# Shaping a minibinder for a lizard intestinal acid-binding protein

The target is the intestinal acid-binding protein of Lacertinae: MAFDGTWKVEKSENYEKFMEAMGINLVKRKLGAHDNLKIIIQQDGNKFTIKESSNFRTIEIVFNLKENFDYSLADGTELHGNWDLKGSQLVGTFNRKDNGKELKALREIEGDEMIQTYVYEGVTAKRIFKRG

The starting design is a minibinder of 77 residues: NAEELREELEELFEDFLEFTNEPLYELRNGSVERRSGGASVRVSISEDFTLEKFLDFVEFVLEEIDELEREIRREEQ

Predicted complex (target, then binder):
Amino acid sequence: MAFDGTWKVEKSENYEKFMEAMGINLVKRKLGAHDNLKIIIQQDGNKFTIKESSNFRTIEIVFNLKENFDYSLADGTELHGNWDLKGSQLVGTFNRKDNGKELKALREIEGDEMIQTYVYEGVTAKRIFKRG
Amino acid sequence: NAEELREELEELFEDFLEFTNEPLYELRNGSVERRSGGASVRVSISEDFTLEKFLDFVEFVLEEIDELEREIRREEQ
Repeated sequence: MAFDGTWKVEKSENYEKFMEAMGINLVKRKLGAHDNLKIIIQQDGNKFTIKESSNFRTIEIVFNLKENFDYSLADGTELHGNWDLKGSQLVGTFNRKDNGKELKALREIEGDEMIQTYVYEGVTAKRIFKRG
Repeated sequence: NAEELREELEELFEDFLEFTNEPLYELRNGSVERRSGGASVRVSISEDFTLEKFLDFVEFVLEEIDELEREIRREEQ
């Protein structure tokens, strides 16, 4: 499947500003900006298994497309929402439990890169991953 | 501001010490799994976590505090 494999973050664009908009404190923003993130994705039909490993914590997520679930960001922000595959894009639509505001996430493949885009309250960030 | 950053770093360090002082079996069981709908999310300490990596991060944050303080002084001049 197109997203299957191991992905390592190569660079981030506007990510600290996005985290600031999310209300993430300075220490955690620096932790996130320098997290050496690796993502392993396995898709089996509508079921995704995603293992996200950073310098200090690892998250393993199993979900089905279009089915809502709860997810905690690294800083403890609680989200409720789902991922869906719309054309060639993996589209995540989540709402924060603390204030109801929407966090949109997109993943798309461009050559040997996976582009992950976050949008929150008008602030857009990107994280660019390479296969590794 | 530098004071807030030092407070946040102190909290992270205390959390880290709590992890490292846990009995071995609780360190291995320091993960949290939550299920919702047909999904599951499991969070744990990374397998390649080391005290050295934590101390390197602490040093990095302290350098960021020093840089912030220098920026404040430049803006006050």

The site includes a target strand running through Thr58 and Val62, which pairs with the binder's second strand by backbone hydrogen bonds. Nearby, the binder's loop meets a target loop carrying Phe56, and its two helices rest against a target helix bearing Leu26, Val27, Lys30 and Leu31.

None of these binders has been made or tested, so the structures and binding effects are all predictions. Each trial mutates the parent, the best binder so far, and is compared with it.

## Nonpolar residues in the helices and loop

What happens when Leu5Phe in the first helix is combined with Phe54Leu in the second? Predicted binding is about the same, and the starting design remains the parent. Binder Leu5 rests against target Leu26, whereas phenylalanine finds no lasting partner. Binder position 54 goes from grazing target Phe56 to sitting against it, so a loss and a gain may cancel.

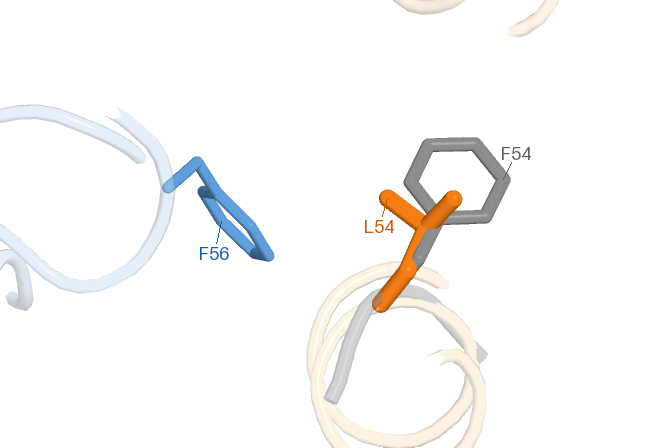
Phe54Leu beside target Phe56, with the old side chain gray, the new one orange and the target blue. Each close-up shows one of several predicted models, with close polar atoms joined by dashes; the discussion ignores those that don't recur across predictions.

How does the binder fare with Phe49Leu in the loop and Val61Ala in the second helix? It comes out behind in the prediction. In the parent, Phe49 lies against target Phe56 and Val61 just reaches target Val27. Both mutations remove nonpolar surface, which may be the cost, but the variant cannot be placed reliably on the target.

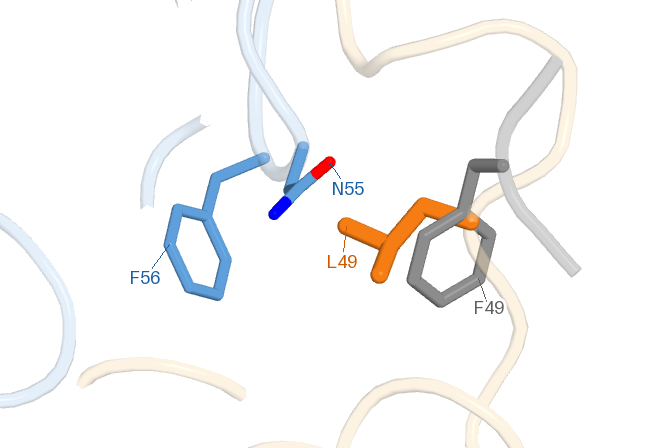
Phe49Leu with target Asn55 and Phe56.

## The paired strand

What do Val41Ile and Ser44Thr in the second strand do alongside Asp48Arg in the loop? Together they are expected to hurt. The parent's Val41 contacts target Tyr71, its Ser44 pairs with the backbone of target Thr58, and its Asp48 skims target Ser54 and Asn55. Isoleucine and threonine generally suit strands, but with no dependable model of this complex, the loss cannot be traced to any one mutation.

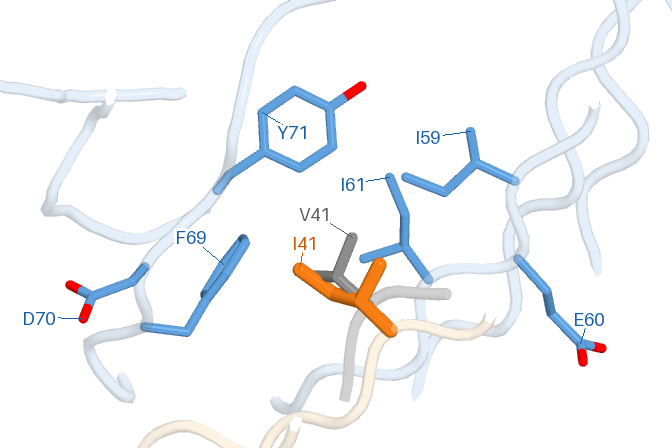
Val41Ile among target Ile59, Ile61, Phe69 and Tyr71.

Does Arg42Asn, in the same strand, make a difference? The prediction hardly moves, and the parent stays. Binder Arg42 hydrogen-bonds to target Glu60 backbone to backbone, which asparagine could also do. That may explain the tolerance, although the variant's position on the target is uncertain.

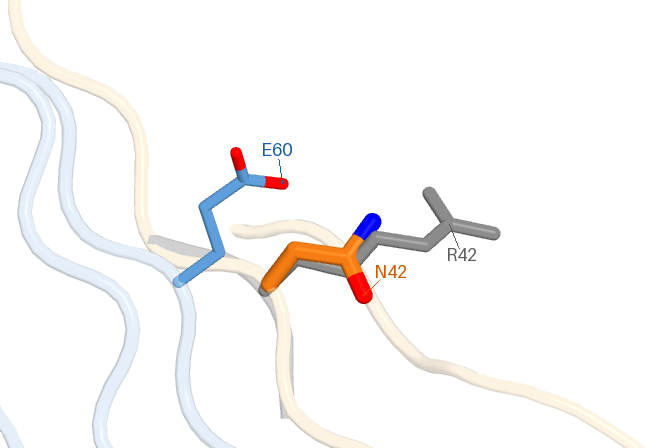
Arg42Asn opposite target Glu60.

What comes of Ser44Met, further along the strand? Predicted binding is essentially unchanged, so the mutation is not kept. Methionine preserves the backbone hydrogen bond to target Thr58 and also lies against that residue, while binder Ser46 stops nestling against target Arg57. The added contact seems to bring no net benefit.

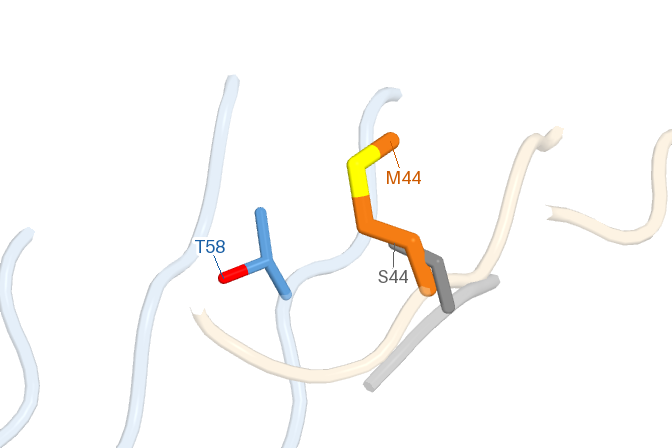
Ser44Met next to target Thr58.

And Ser44Glu at the same position? The modelled interaction gets weaker. No clear bound arrangement emerges, so the fate of the backbone bond to target Thr58 is unknown. Since methionine is tolerated, length alone is an unlikely cause, and the negative charge may be what suits this spot poorly.

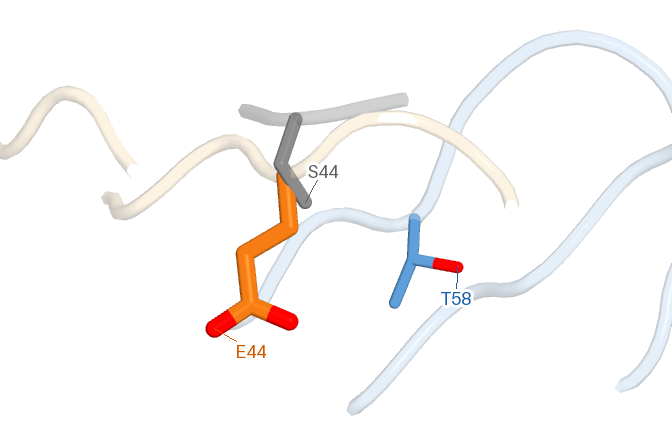
Ser44Glu next to target Thr58.

## The helices and the loop after the strand

What follows from Leu5Val in the first helix together with Glu64Lys in the second? This variant is expected to be a weaker binder. The parent's Leu5 touches target Leu26, and its Glu64 forms a salt bridge with target Lys30. Lysine facing lysine could be repulsive, but the new contacts are unresolved, and this trial alone cannot separate the mutations.

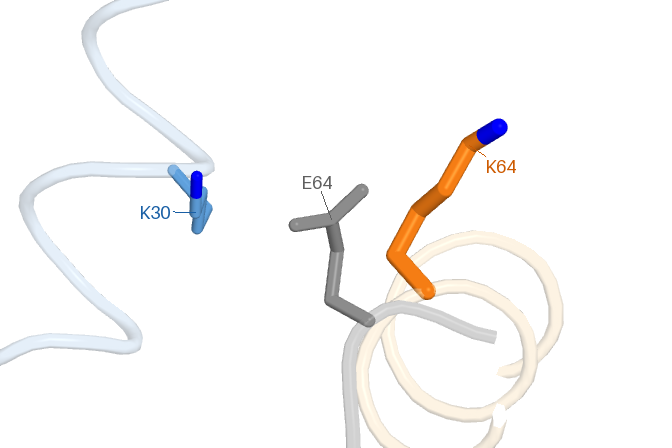
Glu64Lys with target Lys30.

How does Arg42Asn do when joined by Glu47Thr in the loop? Predicted binding is weaker, with no trustworthy placement of the binder. In the parent, Arg42 pairs with the backbone of target Glu60, while Glu47 has no steady partner. Arg42Asn alone changes little, so suspicion falls on Glu47Thr or on the combination.

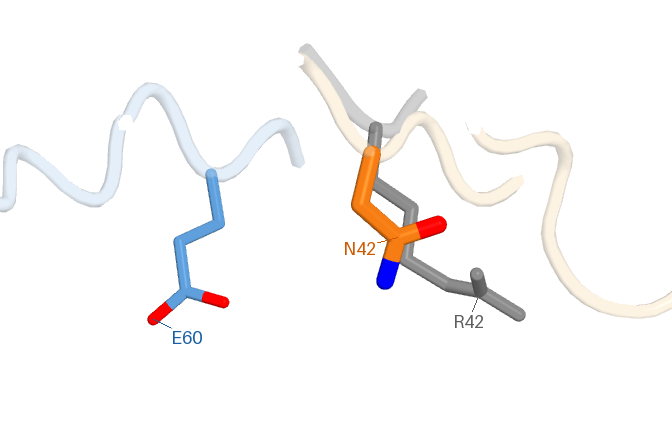
Arg42Asn, here paired with Glu47Thr, opposite target Glu60.

What does Glu47Leu do by itself? It is expected to hurt. The contacts do not explain why, as binder Glu47 holds nothing consistently and the variant's bound structure is uncertain. Both trials that replace this glutamate fall behind, which hints that its charge or its effect on the loop matters.

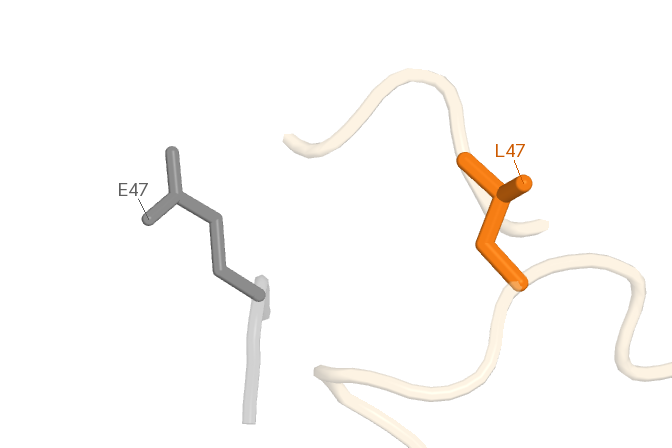
Glu47Leu overlaid on the parent's pose, with no target residue near enough to draw.

Where does Leu5Val alone leave the binder? About level with the parent in the prediction, and it is not adopted. The model is too uncertain to show whether valine still reaches target Leu26 as leucine does. Even so, the result suggests that the earlier loss with Leu5Val and Glu64Lys depends on the lysine.

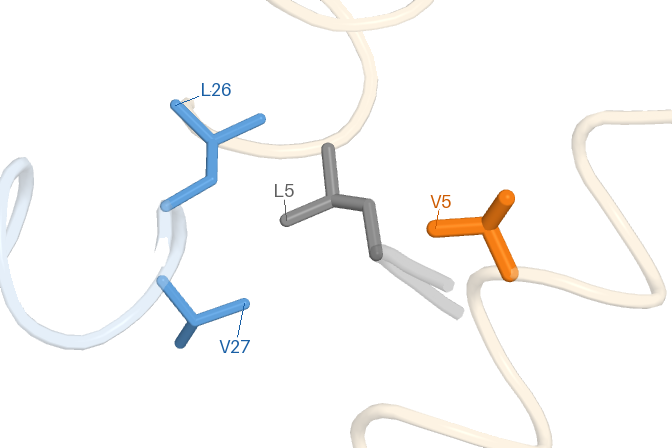
Leu5Val overlaid on the parent's pose, near target Leu26 and Val27.

What is the effect of Ser46Glu in the loop plus Glu64Arg in the second helix? The pair comes out behind in the prediction. Binder Ser46 fits against target Phe56 and Arg57 and hydrogen-bonds with both, as well as with target Ser54 and Thr58. Glutamate may be too large for that niche, and arginine puts a positive charge where Glu64 pairs with target Lys30. Either could be responsible, and there is no reliable complex to inspect.

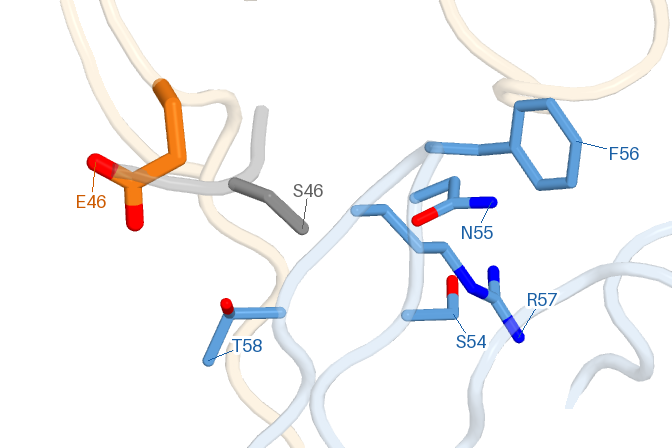
Ser46Glu beside the target stretch from Ser54 to Thr58.

What about Phe49Val with Glu64Asp? The modelled interaction weakens, leaving the starting design as parent. Valine offers less surface to target Phe56 than phenylalanine does, and aspartate keeps the charge but has less reach toward target Lys30. The new contacts cannot be established, though both trials that shrink binder Phe49 lose ground, each with another mutation present.

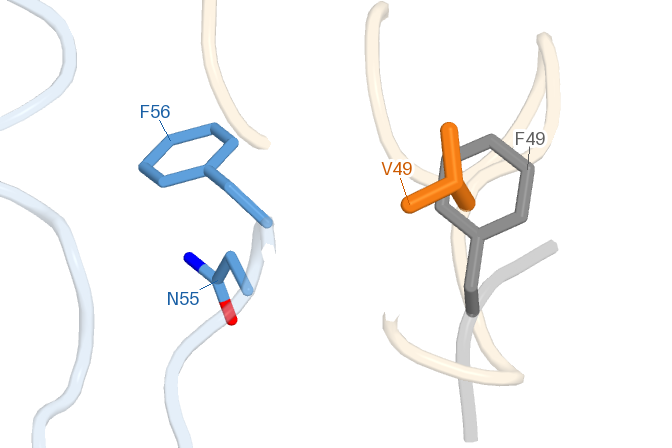
Phe49Val with target Asn55 and Phe56.

## The first helix and the strands

How do Phe16Leu in the first helix and Val32Arg in the first strand affect the design? Predicted binding is much stronger, and this variant becomes the parent. Neither original residue has a steady target contact. Arg32 has none either, and Leu16 only brushes target Val27.

The contacts shift elsewhere on the first helix: binder Leu12 moves from target Val27 to Leu26, binder Glu11 also meets Leu26, and binder Asp15 meets target Asn25. The smaller residue at 16 may let the helix settle differently, but neither mutation is tried alone.

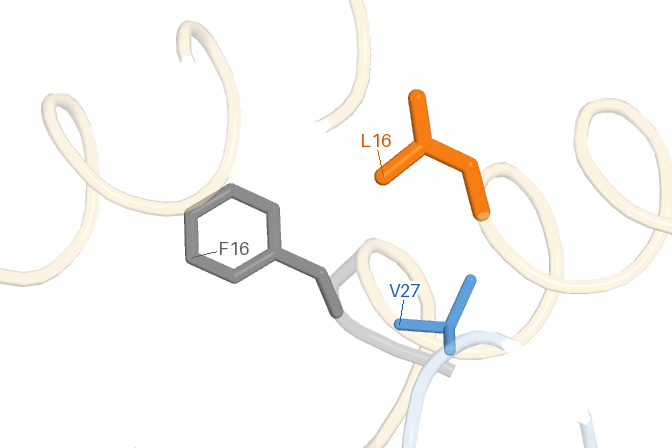
Phe16Leu near target Val27, with the old binder overlaid on the new pose.

What does Ala39Val do in the second strand? It makes predicted binding far weaker and is discarded. Binder Ala39 tucks its methyl group against target Phe63 and Phe69. A branched side chain may crowd those rings and disturb the strand pairing, although no credible bound structure is available to confirm it.

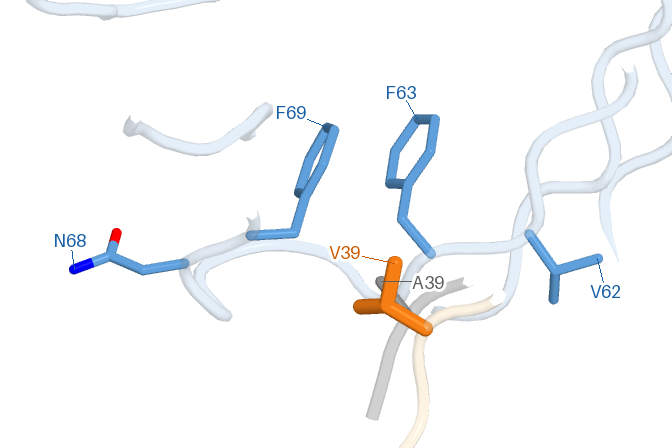
Ala39Val among target Val62, Phe63, Asn68 and Phe69.

How does Pro23Ile play out in the first helix? It is expected to help, and it joins the parent. Proline has no lasting target contact, while isoleucine lightly touches target Phe56 and Arg57. Binder Ser36 gains contact with target Phe69, although binder Glu11 leaves target Leu26 and binder Ser46 loses its hydrogen bonds to the backbone of target Arg57 and Thr58. With contacts so mixed, the benefit may come from a more regular helix, since proline lacks the backbone hydrogen that helical bonding uses.

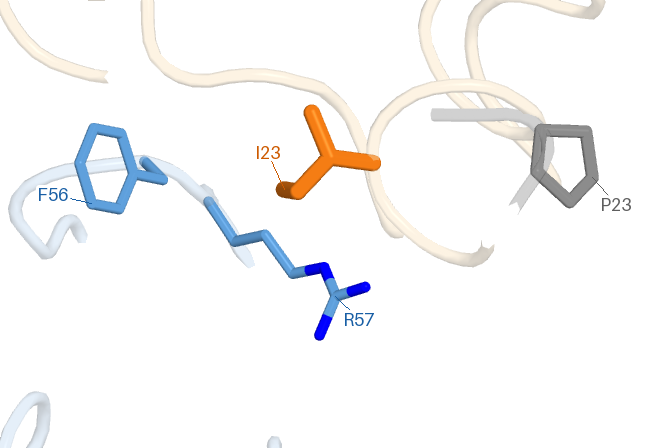
Pro23Ile near target Phe56 and Arg57, with the old binder overlaid on the new pose.

What results from Ala39Ile together with Lys53Glu in the second helix? The variant is expected to be a weaker binder, so neither is kept. Ile39 retains contact with target Phe69 but loses Phe63, and binder Ser36 lets go of target Phe69 and Asp70. Binder position 53 grazes target Phe56 either way, and a new salt bridge from binder Arg42 to target Glu60 does not make up the difference. As with valine, bulk at 39 is a plausible cause, though the charge reversal may contribute.

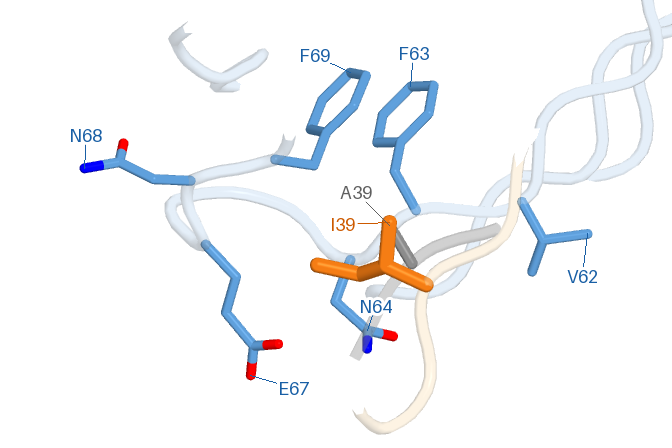
Ala39Ile with target Phe63, Phe69 and their neighbors.

## Around the target's helix and Phe56 loop

What happens with Asp15Asn in the first helix, Asp48Arg in the loop and Val61Met in the second helix? The design comes out ahead in the prediction, and all three carry forward. Where Asp48 has no steady partner, Arg48 hydrogen-bonds to the backbone of target Asn36, Ser53 and Ser54, a role suited to its long reach and hydrogen-donating tip. Met61 lies against target Val27 and Lys30, whereas valine scarcely reaches Val27.

Asn15 stays against target Asn25 and Val27 but gives up a hydrogen bond to the backbone of target Leu26, and binder Glu64 loses its salt bridge with target Lys30. No single mutation can take the credit, particularly as Asp48Arg also appears in the losing combination with Val41Ile and Ser44Thr.

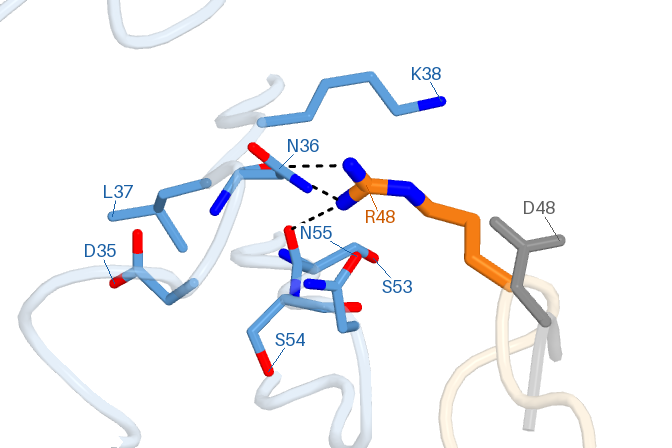
Asp48Arg with target Asn36, Ser53, Ser54 and nearby residues.

How does the binder respond to Phe19Met and Phe57Gln in the helices, with Arg42Glu in the second strand? The modelled interaction gets much weaker, and the parent stands. Binder Phe19 and Phe57 both cover target Val27, Leu31 and Phe56, and Phe57 also meets target Lys30. Removing both rings probably strips this nonpolar patch of its cover, while Glu42 could repel target Glu60, the backbone partner of Arg42. The variant has no well-defined placement, and these effects cannot be separated.

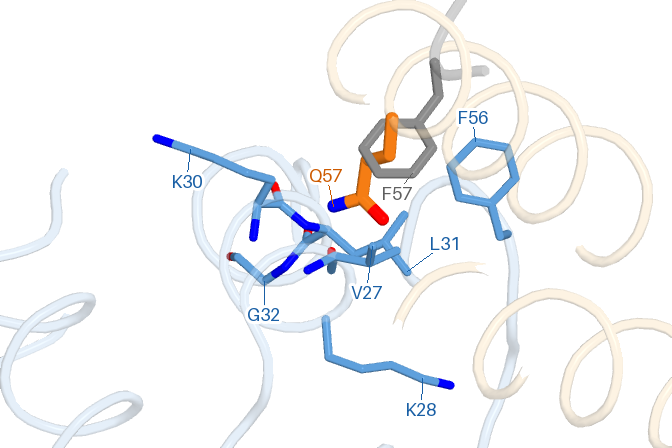
Phe57Gln overlaid on the parent's pose, near target Val27, Lys30, Leu31 and Phe56.

## The interface as a whole

The best design carries Asp15Asn, Phe16Leu, Pro23Ile, Val32Arg, Asp48Arg and Val61Met. Its predicted binding is far stronger than that of the starting design, and its interface is modelled with confidence.

Its sequence is: NAEELREELEELFENLLEFTNEILYELRNGSRERRSGGASVRVSISERFTLEKFLDFVEFMLEEIDELEREIRREEQ

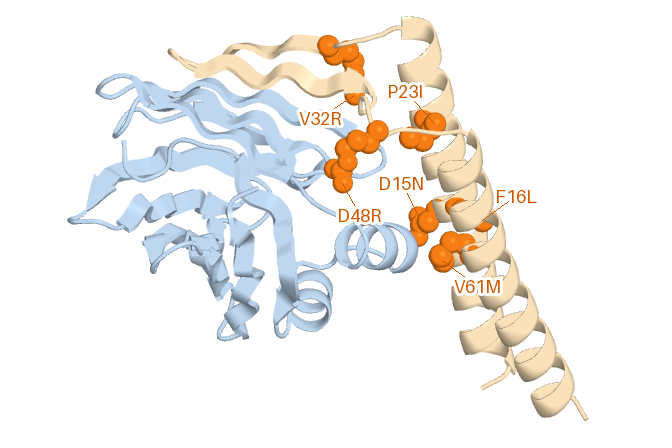
The final complex, with the target pale blue, the binder pale orange and side chains that differ from the start as orange spheres.

What does this target want from a binder? The predictions favor a strand whose positions 40, 42 and 44 pair with the backbone of target Val62, Glu60 and Thr58, with binder Val41 and Val43 against target Tyr71 and Ile59. Small residues flank it: alanine at 39 against target Phe63 and Phe69, and serine at 46 in the target's Phe56 loop. The favored design also covers target Val27, Leu31 and Phe56 with nonpolar side chains, notably binder Phe19, Phe49 and Phe57, and offers Glu22 and Glu26 for salt bridges to target Arg57.

On that base, the predictions favor isoleucine over proline at binder position 23, Leu16 together with Arg32, and Asn15 together with a hydrogen-bonding Arg48 and a long, nonpolar Met61. They disfavor branched bulk at 39, glutamate at 44 and the tested replacements of Glu47. On the less direct evidence of combined mutations, they also argue against removing the aromatic rings at 19, 49 and 57, putting glutamate at 46, or placing a positive charge at 64 opposite target Lys30.